# Walking Through a Nanobody Interface on a Phage Head-to-Tail Stopper

Target, the head-to-tail stopper from Laroyevirus: MIRVDFDVISSMVGPDIPPQRLPHAPRVGDEIELAASGDVFTVKTVTWMLPETIHDEAWVMVRLI

Starting binder, a nanobody: EVQLVESGGGLVQPGGSLRLSCAASGFTFSEYKMSWVRQAPGKGLEWVSYILRSARFTNYADSVKGRFTISRDNSKNTLYLQMNSLRAEDTASYYCARGGYYTPKGTVWGQGTLVTVSS

The target's site combines an exposed loop, running from about I9 to P19, with neighboring strands. It offers two acidic residues (D7 and D16), a run of hydrophobic loop residues (V13, P18 and P19 among them) and a greasy strand patch formed by M49, W59 and M61. On the binder, CDR1 contributes K33, which hydrogen-bonds to the backbone of target V8 and, through its own backbone, to target D16. CDR2 covers D7 and the strand patch, while CDR3 lies along D16 and P18.

All structures and binding effects here are a prediction model's presumably reasonable guesses, not measurements. Each variant is compared with the parent sequence, meaning the best design so far, and its mutations are kept only if it is predicted to bind better.

## 1. Y101->V

Y101 sits in CDR3, where its ring rests against target D16 and P18. The mutation swaps it for a small aliphatic side chain. With Y101->V in place, the binder plausibly binds the target much worse, and the parent sequence stands. The model finds no placement it trusts for V101. Valine probably offers too little surface to replace the aromatic ring.

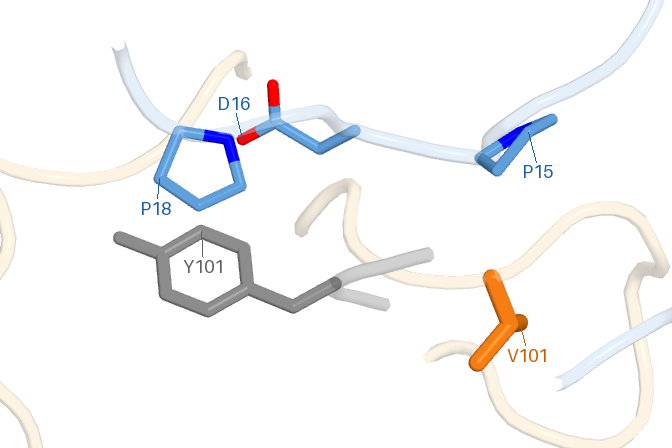
Close-up of Y101->V near target P15, D16 and P18, with the old side chain in gray, the new one in orange and the target's residues in blue. Only one of the repeated predictions is pictured each time, with dashes for its possible hydrogen bonds; the text counts only contacts that most of the models share.

## 2. Y50->G

Y50, in CDR2, hydrogen-bonds to target D7 and lies against it. Glycine removes the whole side chain. According to the structural model, Y50->G strongly decreases binding to the target. No reliable pose emerges, plausibly because nothing is left at this position to engage D7.

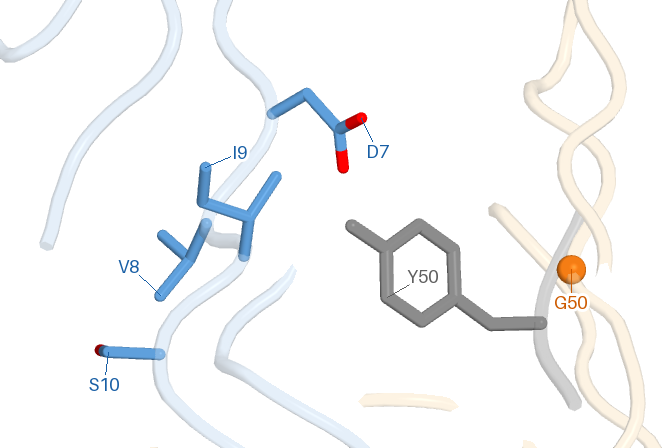
Close-up of Y50->G near target D7, V8, I9 and S10.

## 3. R53->A

R53, in CDR2, forms a salt bridge with target D16 and also touches P19. Alanine keeps neither the charge nor the length. For this binder, R53->A is predicted to hinder binding. A53 has no lasting contact with the target, and the backbone hydrogen bond from Y102 to target S37 disappears too. Losing arginine's own contacts is the likely cause.

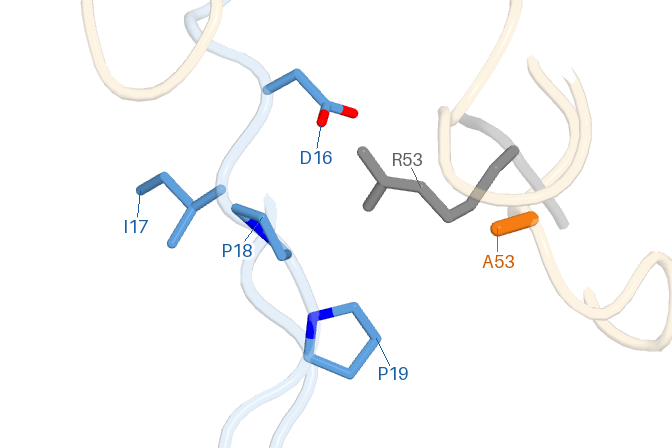
Close-up of R53->A near target D16, I17, P18 and P19.

## 4. G100->K

G100, in CDR3, has no side chain; its backbone hydrogen-bonds to the backbone of target D16. Lysine adds a long, positively charged chain right beside that acid. So here's the deal with the G100->K variant: it is predicted to bind the target worse. The binder shifts, and K100 only grazes D16. K33 gains a salt bridge with D16, but R53 loses its own, and both of K33's earlier hydrogen bonds go. The added bulk probably disturbs a close backbone contact, despite the favorable charge.

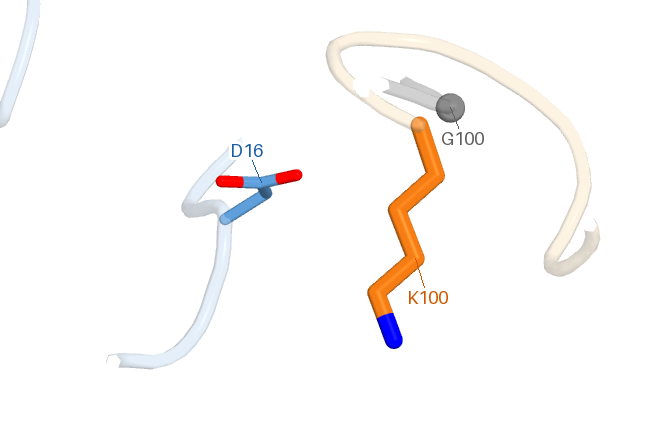
Close-up of G100->K near target D16.

## 5. R53->K

This variant returns to R53, with its salt bridge to target D16 and its contact with P19. Lysine keeps the positive charge on a differently shaped side chain. With R53->K in place, the binder plausibly binds the target much worse. The model gives no dependable pose, so the contacts cannot explain the size of the drop. It does suggest that positive charge alone is not enough here.

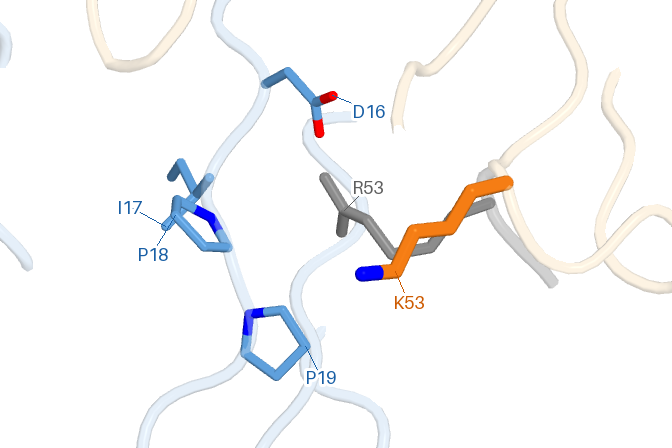
Close-up of R53->K near target D16, I17, P18 and P19.

## 6. Y50->W

Y50 hydrogen-bonds to target D7 and packs against it. Tryptophan is also aromatic, but larger. According to the structural model, Y50->W decreases binding to the target. W50 keeps both contacts with D7, yet its surroundings rearrange: K33 trades its hydrogen bond to the V8 backbone for a salt bridge with D7, while L52 loses touch with D7 and Y101 with D16. The larger ring may be crowding its neighbors.

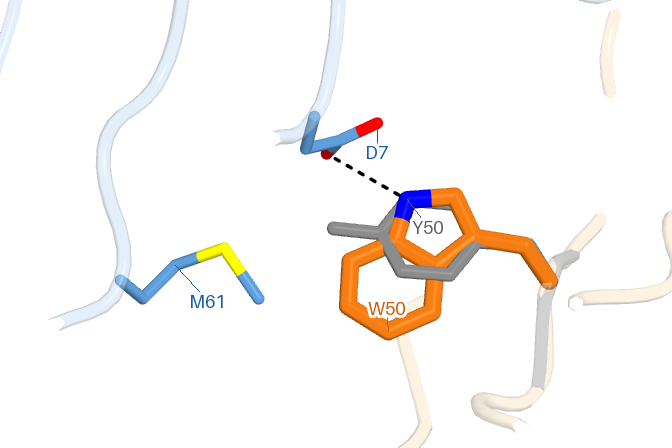
Close-up of Y50->W near target D7 and M61.

## 7. R98->G

R98 lies in CDR3 and makes only a marginal contact with target V13. Glycine deletes the side chain. For this binder, R98->G is predicted to hinder binding severely. The model cannot settle on a pose. So slight a contact doesn't account for so large a loss; added flexibility in CDR3 is one possibility.

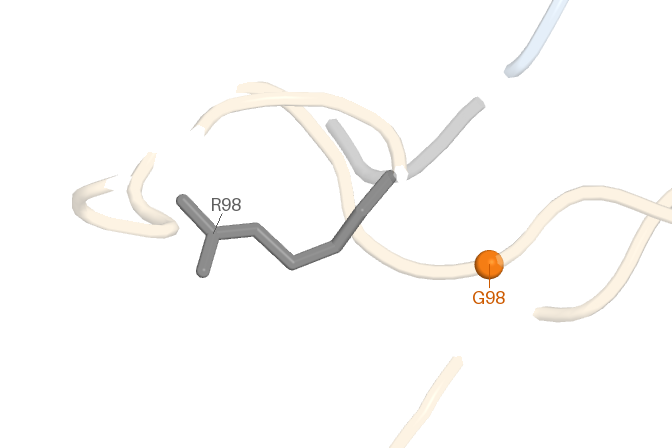
Close-up of R98->G, with no target residue near enough to be drawn.

## 8. R98->G + Y102->D

The R98 mutation is now paired with one at Y102, a CDR3 residue with much more to lose. Y102 packs on target P18, hydrogen-bonds to Q20, and makes backbone hydrogen bonds to D16 and S37. So here's the deal with the R98->G + Y102->D variant: it is predicted to bind the target worse. The pose moves, and neither new residue holds a stable contact. R53 swaps its salt bridge with D16 for one with D5, but ends up near the like-charged R3. An acidic side chain suits the neighborhood of D16 poorly, though the pair doesn't show how much each mutation contributes.

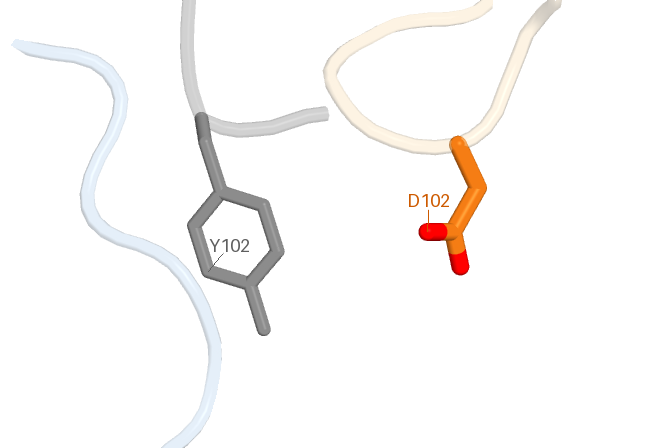
Close-up of Y102->D, with no target residue near enough to be drawn.

## 9. S35->D + L52->Y

S35, in CDR1, just brushes target V13; L52, in CDR2, packs on D7 and M61. The mutations bring a charge to the first position and a polar aromatic ring to the second. With S35->D + L52->Y in place, the binder plausibly binds the target worse. D35 now packs on V13, and Y52 reaches D5 with a hydrogen bond while keeping M61. In exchange, K33 loses its bond to the V8 backbone, F57 its contact with W59, and A97 its contact with V13. A charge against hydrophobic V13 is a plausible cost, but the two effects can't be separated.

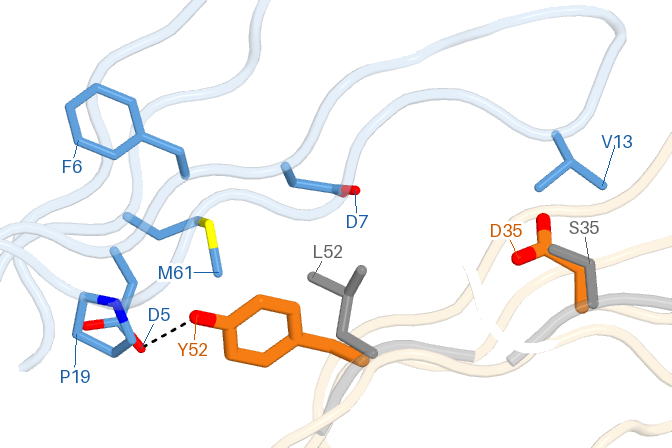
Close-up of S35->D + L52->Y near target D5, F6, D7, V13, P19 and M61.

## 10. F57->P + T103->I

F57, in CDR2, fills the greasy patch of target M49, W59 and M61. T103, in CDR3, makes only slight contact with P15 and S37. According to the structural model, F57->P + T103->I strongly decreases binding to the target. Neither new residue is placed with confidence. Losing the phenylalanine ring from a hydrophobic patch is a likely contributor, though T103->I may matter too.

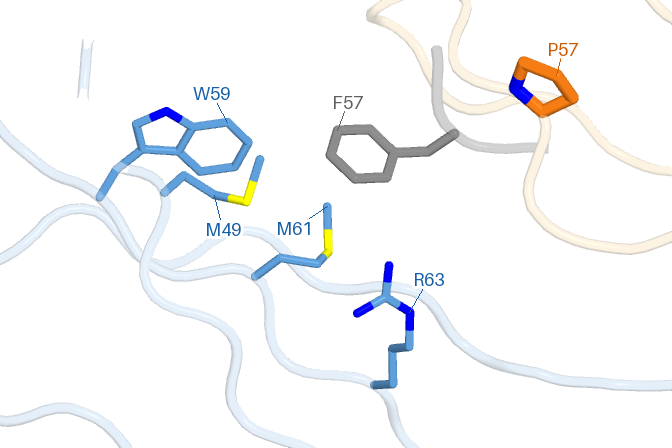
Close-up of F57->P near target M49, W59, M61 and R63.

## 11. S54->D

S54, in CDR2, has no stable contact with the target. Aspartate adds a negative charge. For this binder, S54->D is predicted to help binding, so D54 joins the parent sequence. D54 itself only skims target W59. Elsewhere, K33 gains a hydrogen bond to the S11 backbone, and S35 now packs on V13. These gains may help, but the contacts don't show how D54 would cause them.

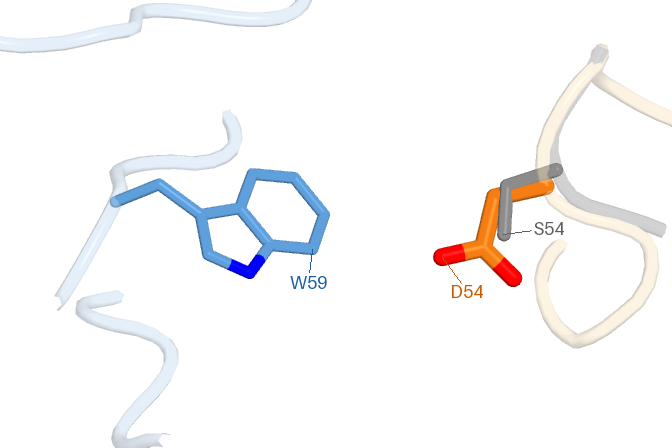
Close-up of S54->D near target W59.

## 12. L52->V

L52 packs on target D7 and M61. Valine is a shorter hydrophobic residue. So here's the deal with the L52->V variant: it is predicted to bind the target worse. V52 has only faint contact with D5 and M61. K33 loses its hydrogen bonds to the V8 and S11 backbones, and S35 its bond to the M12 backbone, while Y32, V37 and L45 pick up new packing. Valine is probably too short to fill leucine's place.

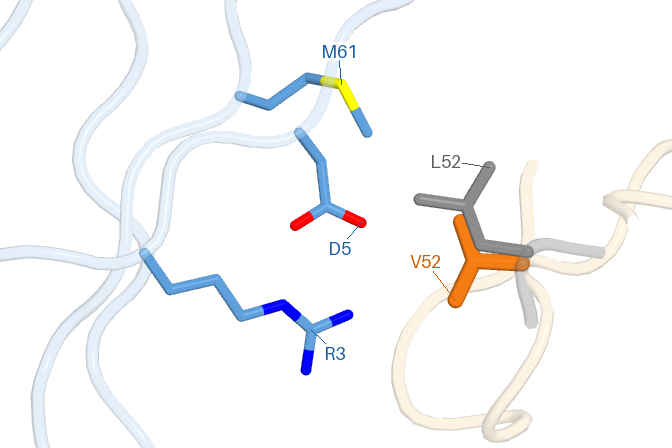
Close-up of L52->V near target R3, D5 and M61.

## 13. G106->N + T107->W

Both residues are in CDR3. G106 has no stable contact with the target, while T107 packs on V13. With G106->N + T107->W in place, the binder plausibly binds the target better, and both mutations enter the parent sequence. N106 still touches nothing steadily; W107 remains on V13. The side-chain hydrogen bonds from K33 to the V8 and S11 backbones, and from S35 to the M12 backbone, are lost. Tryptophan's larger hydrophobic surface against V13 may outweigh them, but N106 hasn't been tested apart from it.

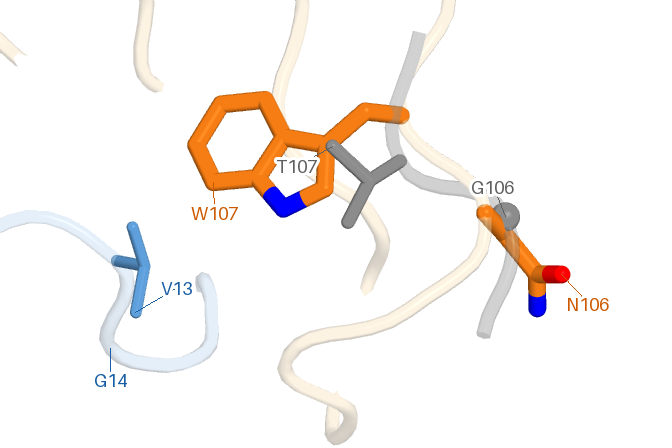
Close-up of G106->N + T107->W near target V13 and G14.

## 14. Y101->F

Y101 still packs on target D16 and P18. Phenylalanine keeps the ring and drops the hydroxyl. According to the structural model, Y101->F increases binding to the target, and F101 is carried forward. It touches the same two residues. The tyrosine hydroxyl had no recorded hydrogen bond to the target, so a less polar ring may simply be a better fit beside P18.

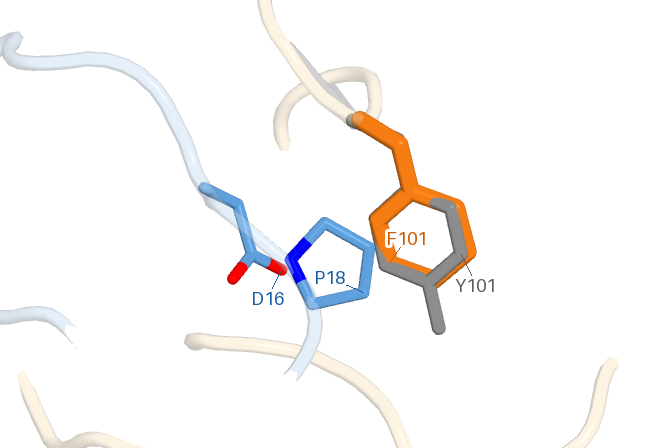
Close-up of Y101->F near target D16 and P18.

## 15. R53->H + F101->Y

In the current parent sequence, R53 packs on target P19 and no longer shows its salt bridge with D16. F101 packs on D16 and P18, and this variant turns it back to tyrosine. For this binder, R53->H + F101->Y is predicted to hinder binding severely. H53 still meets P19, and Y101 adds I17, but the pose shifts and K33 gives up its hydrogen bonds to G14 and D16 for a salt bridge with D16. Restoring Y101 undoes an earlier predicted gain; the larger drop here hints that histidine also costs something.

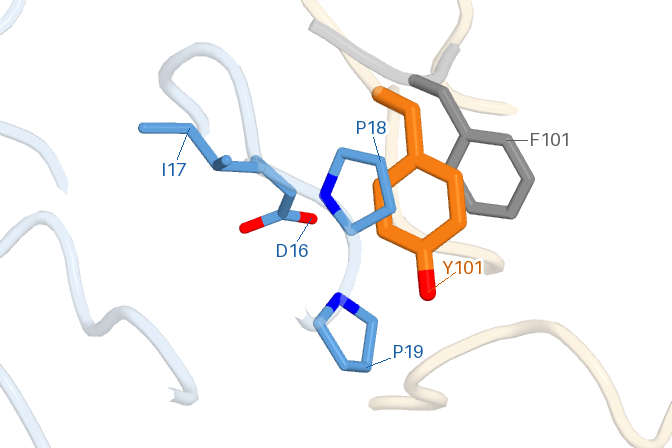
Close-up of R53->H + F101->Y near target D16, I17, P18 and P19.

## 16. R53->F

R53 packs on target P19. Phenylalanine replaces its charged chain with a hydrophobic ring. So here's the deal with the R53->F variant: it is predicted to bind the target much worse. No trustworthy pose results. Hydrophobic character evidently doesn't substitute for arginine in the model, though the contacts don't say why.

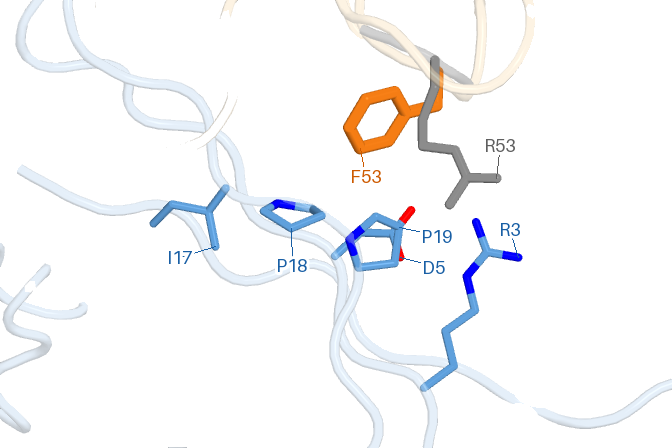
Close-up of R53->F near target R3, D5, I17, P18 and P19.

## 17. Y102->M

Y102 packs on target I17 and P18, hydrogen-bonds to Q20, and pairs backbone to backbone with D16. Methionine is hydrophobic but has no ring or hydroxyl. With Y102->M in place, the binder plausibly binds the target much worse. M102 keeps the packing and the backbone bond but loses Q20. Y50 also loses its bond to the V8 backbone, and N59 its contact with M12. The missing polar contact with Q20 is a likely part of the cost.

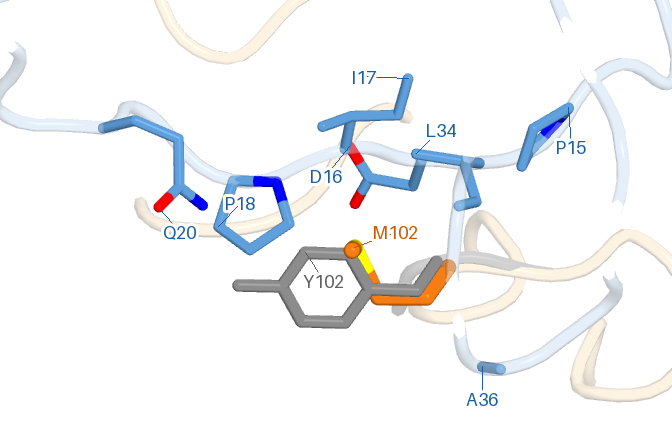
Close-up of Y102->M near target P15, D16, I17, P18, Q20, L34 and A36.

## 18. F57->I

F57 packs on target M49, W59 and M61. Isoleucine is hydrophobic but not aromatic. According to the structural model, F57->I strongly decreases binding to the target. I57 makes only weak contact with D7, M61 and R63, and D54's new packing on W59 doesn't make up for it. An aliphatic chain probably covers too little of this patch.

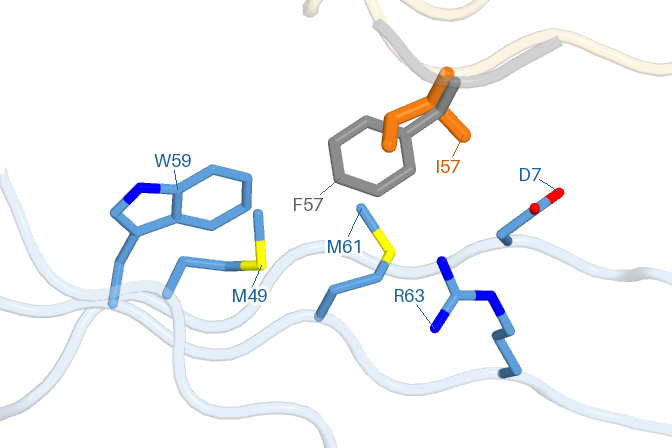
Close-up of F57->I near target D7, M49, W59, M61 and R63.

## 19. F57->Y + Y102->N

F57 covers the M49, W59 and M61 patch; Y102 holds I17, P18, Q20 and the D16 backbone. The first mutation adds a hydroxyl, and the second replaces a ring with a small polar group. For this binder, F57->Y + Y102->N is predicted to hinder binding severely. The model offers no firm pose. Asparagine's lost aromatic surface is a plausible factor, but the share due to Y57 is unknown.

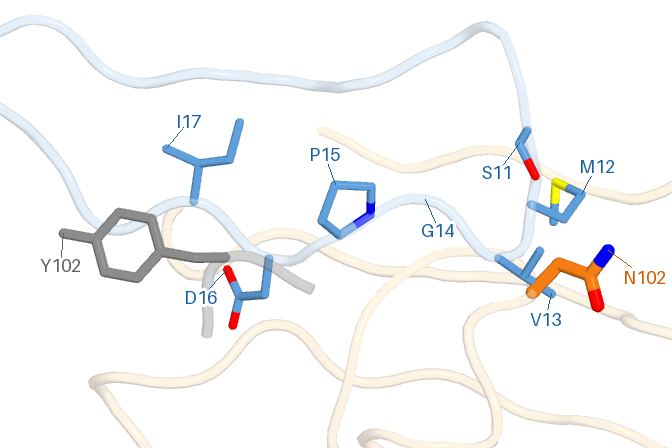
Close-up of Y102->N near target S11, M12, V13, G14, P15, D16 and I17.

## The best design and what the target wants

The overall best is the parent sequence after Y101->F, which also carries S54->D, G106->N and T107->W. It is predicted to bind far better than the starting binder.

Final binder: EVQLVESGGGLVQPGGSLRLSCAASGFTFSEYKMSWVRQAPGKGLEWVSYILRDARFTNYADSVKGRFTISRDNSKNTLYLQMNSLRAEDTASYYCARGGFYTPKNWVWGQGTLVTVSS

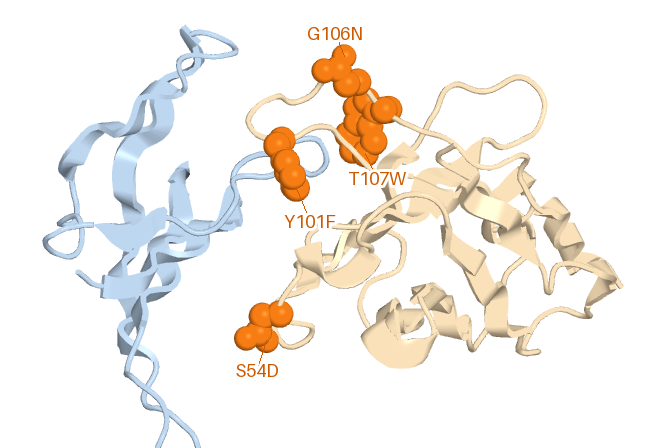
The whole final complex, with the target in pale blue, the binder in pale orange and the side chains that differ from the start shown as orange spheres.

The predictions favor a binder that sets aromatic side chains against the target's hydrophobic surfaces and keeps a few well-placed polar contacts. Position 57 wants phenylalanine over M49, W59 and M61: isoleucine fails alone, and proline and tyrosine fail in pairs. Position 101 wants a ring beside D16 and P18, with phenylalanine preferred to tyrosine and valine a poor choice. Position 102 favors tyrosine, which combines packing on I17 and P18 with a hydrogen bond to Q20.

Position 50 also favors tyrosine, facing D7; glycine is too little, and tryptophan does worse despite keeping that contact. Position 52 favors leucine over the shorter valine. Position 53 favors arginine: alanine, lysine and phenylalanine all lose ground, and histidine does so alongside another mutation. Tryptophan at 107 is promising against V13, though it was tested only together with N106. Aspartate at 54 is favored for reasons the contacts leave unclear.

What to avoid, on these predictions, is a bulky side chain at G100, where the backbone meets D16, and the loss of R98, whose importance exceeds its visible contacts. Acidic residues near D16 or V13 also look risky, although both examples came in pairs. The broader lesson is that keeping a contact, or a charge, doesn't guarantee keeping the predicted binding: the size and shape of the side chain matter as well.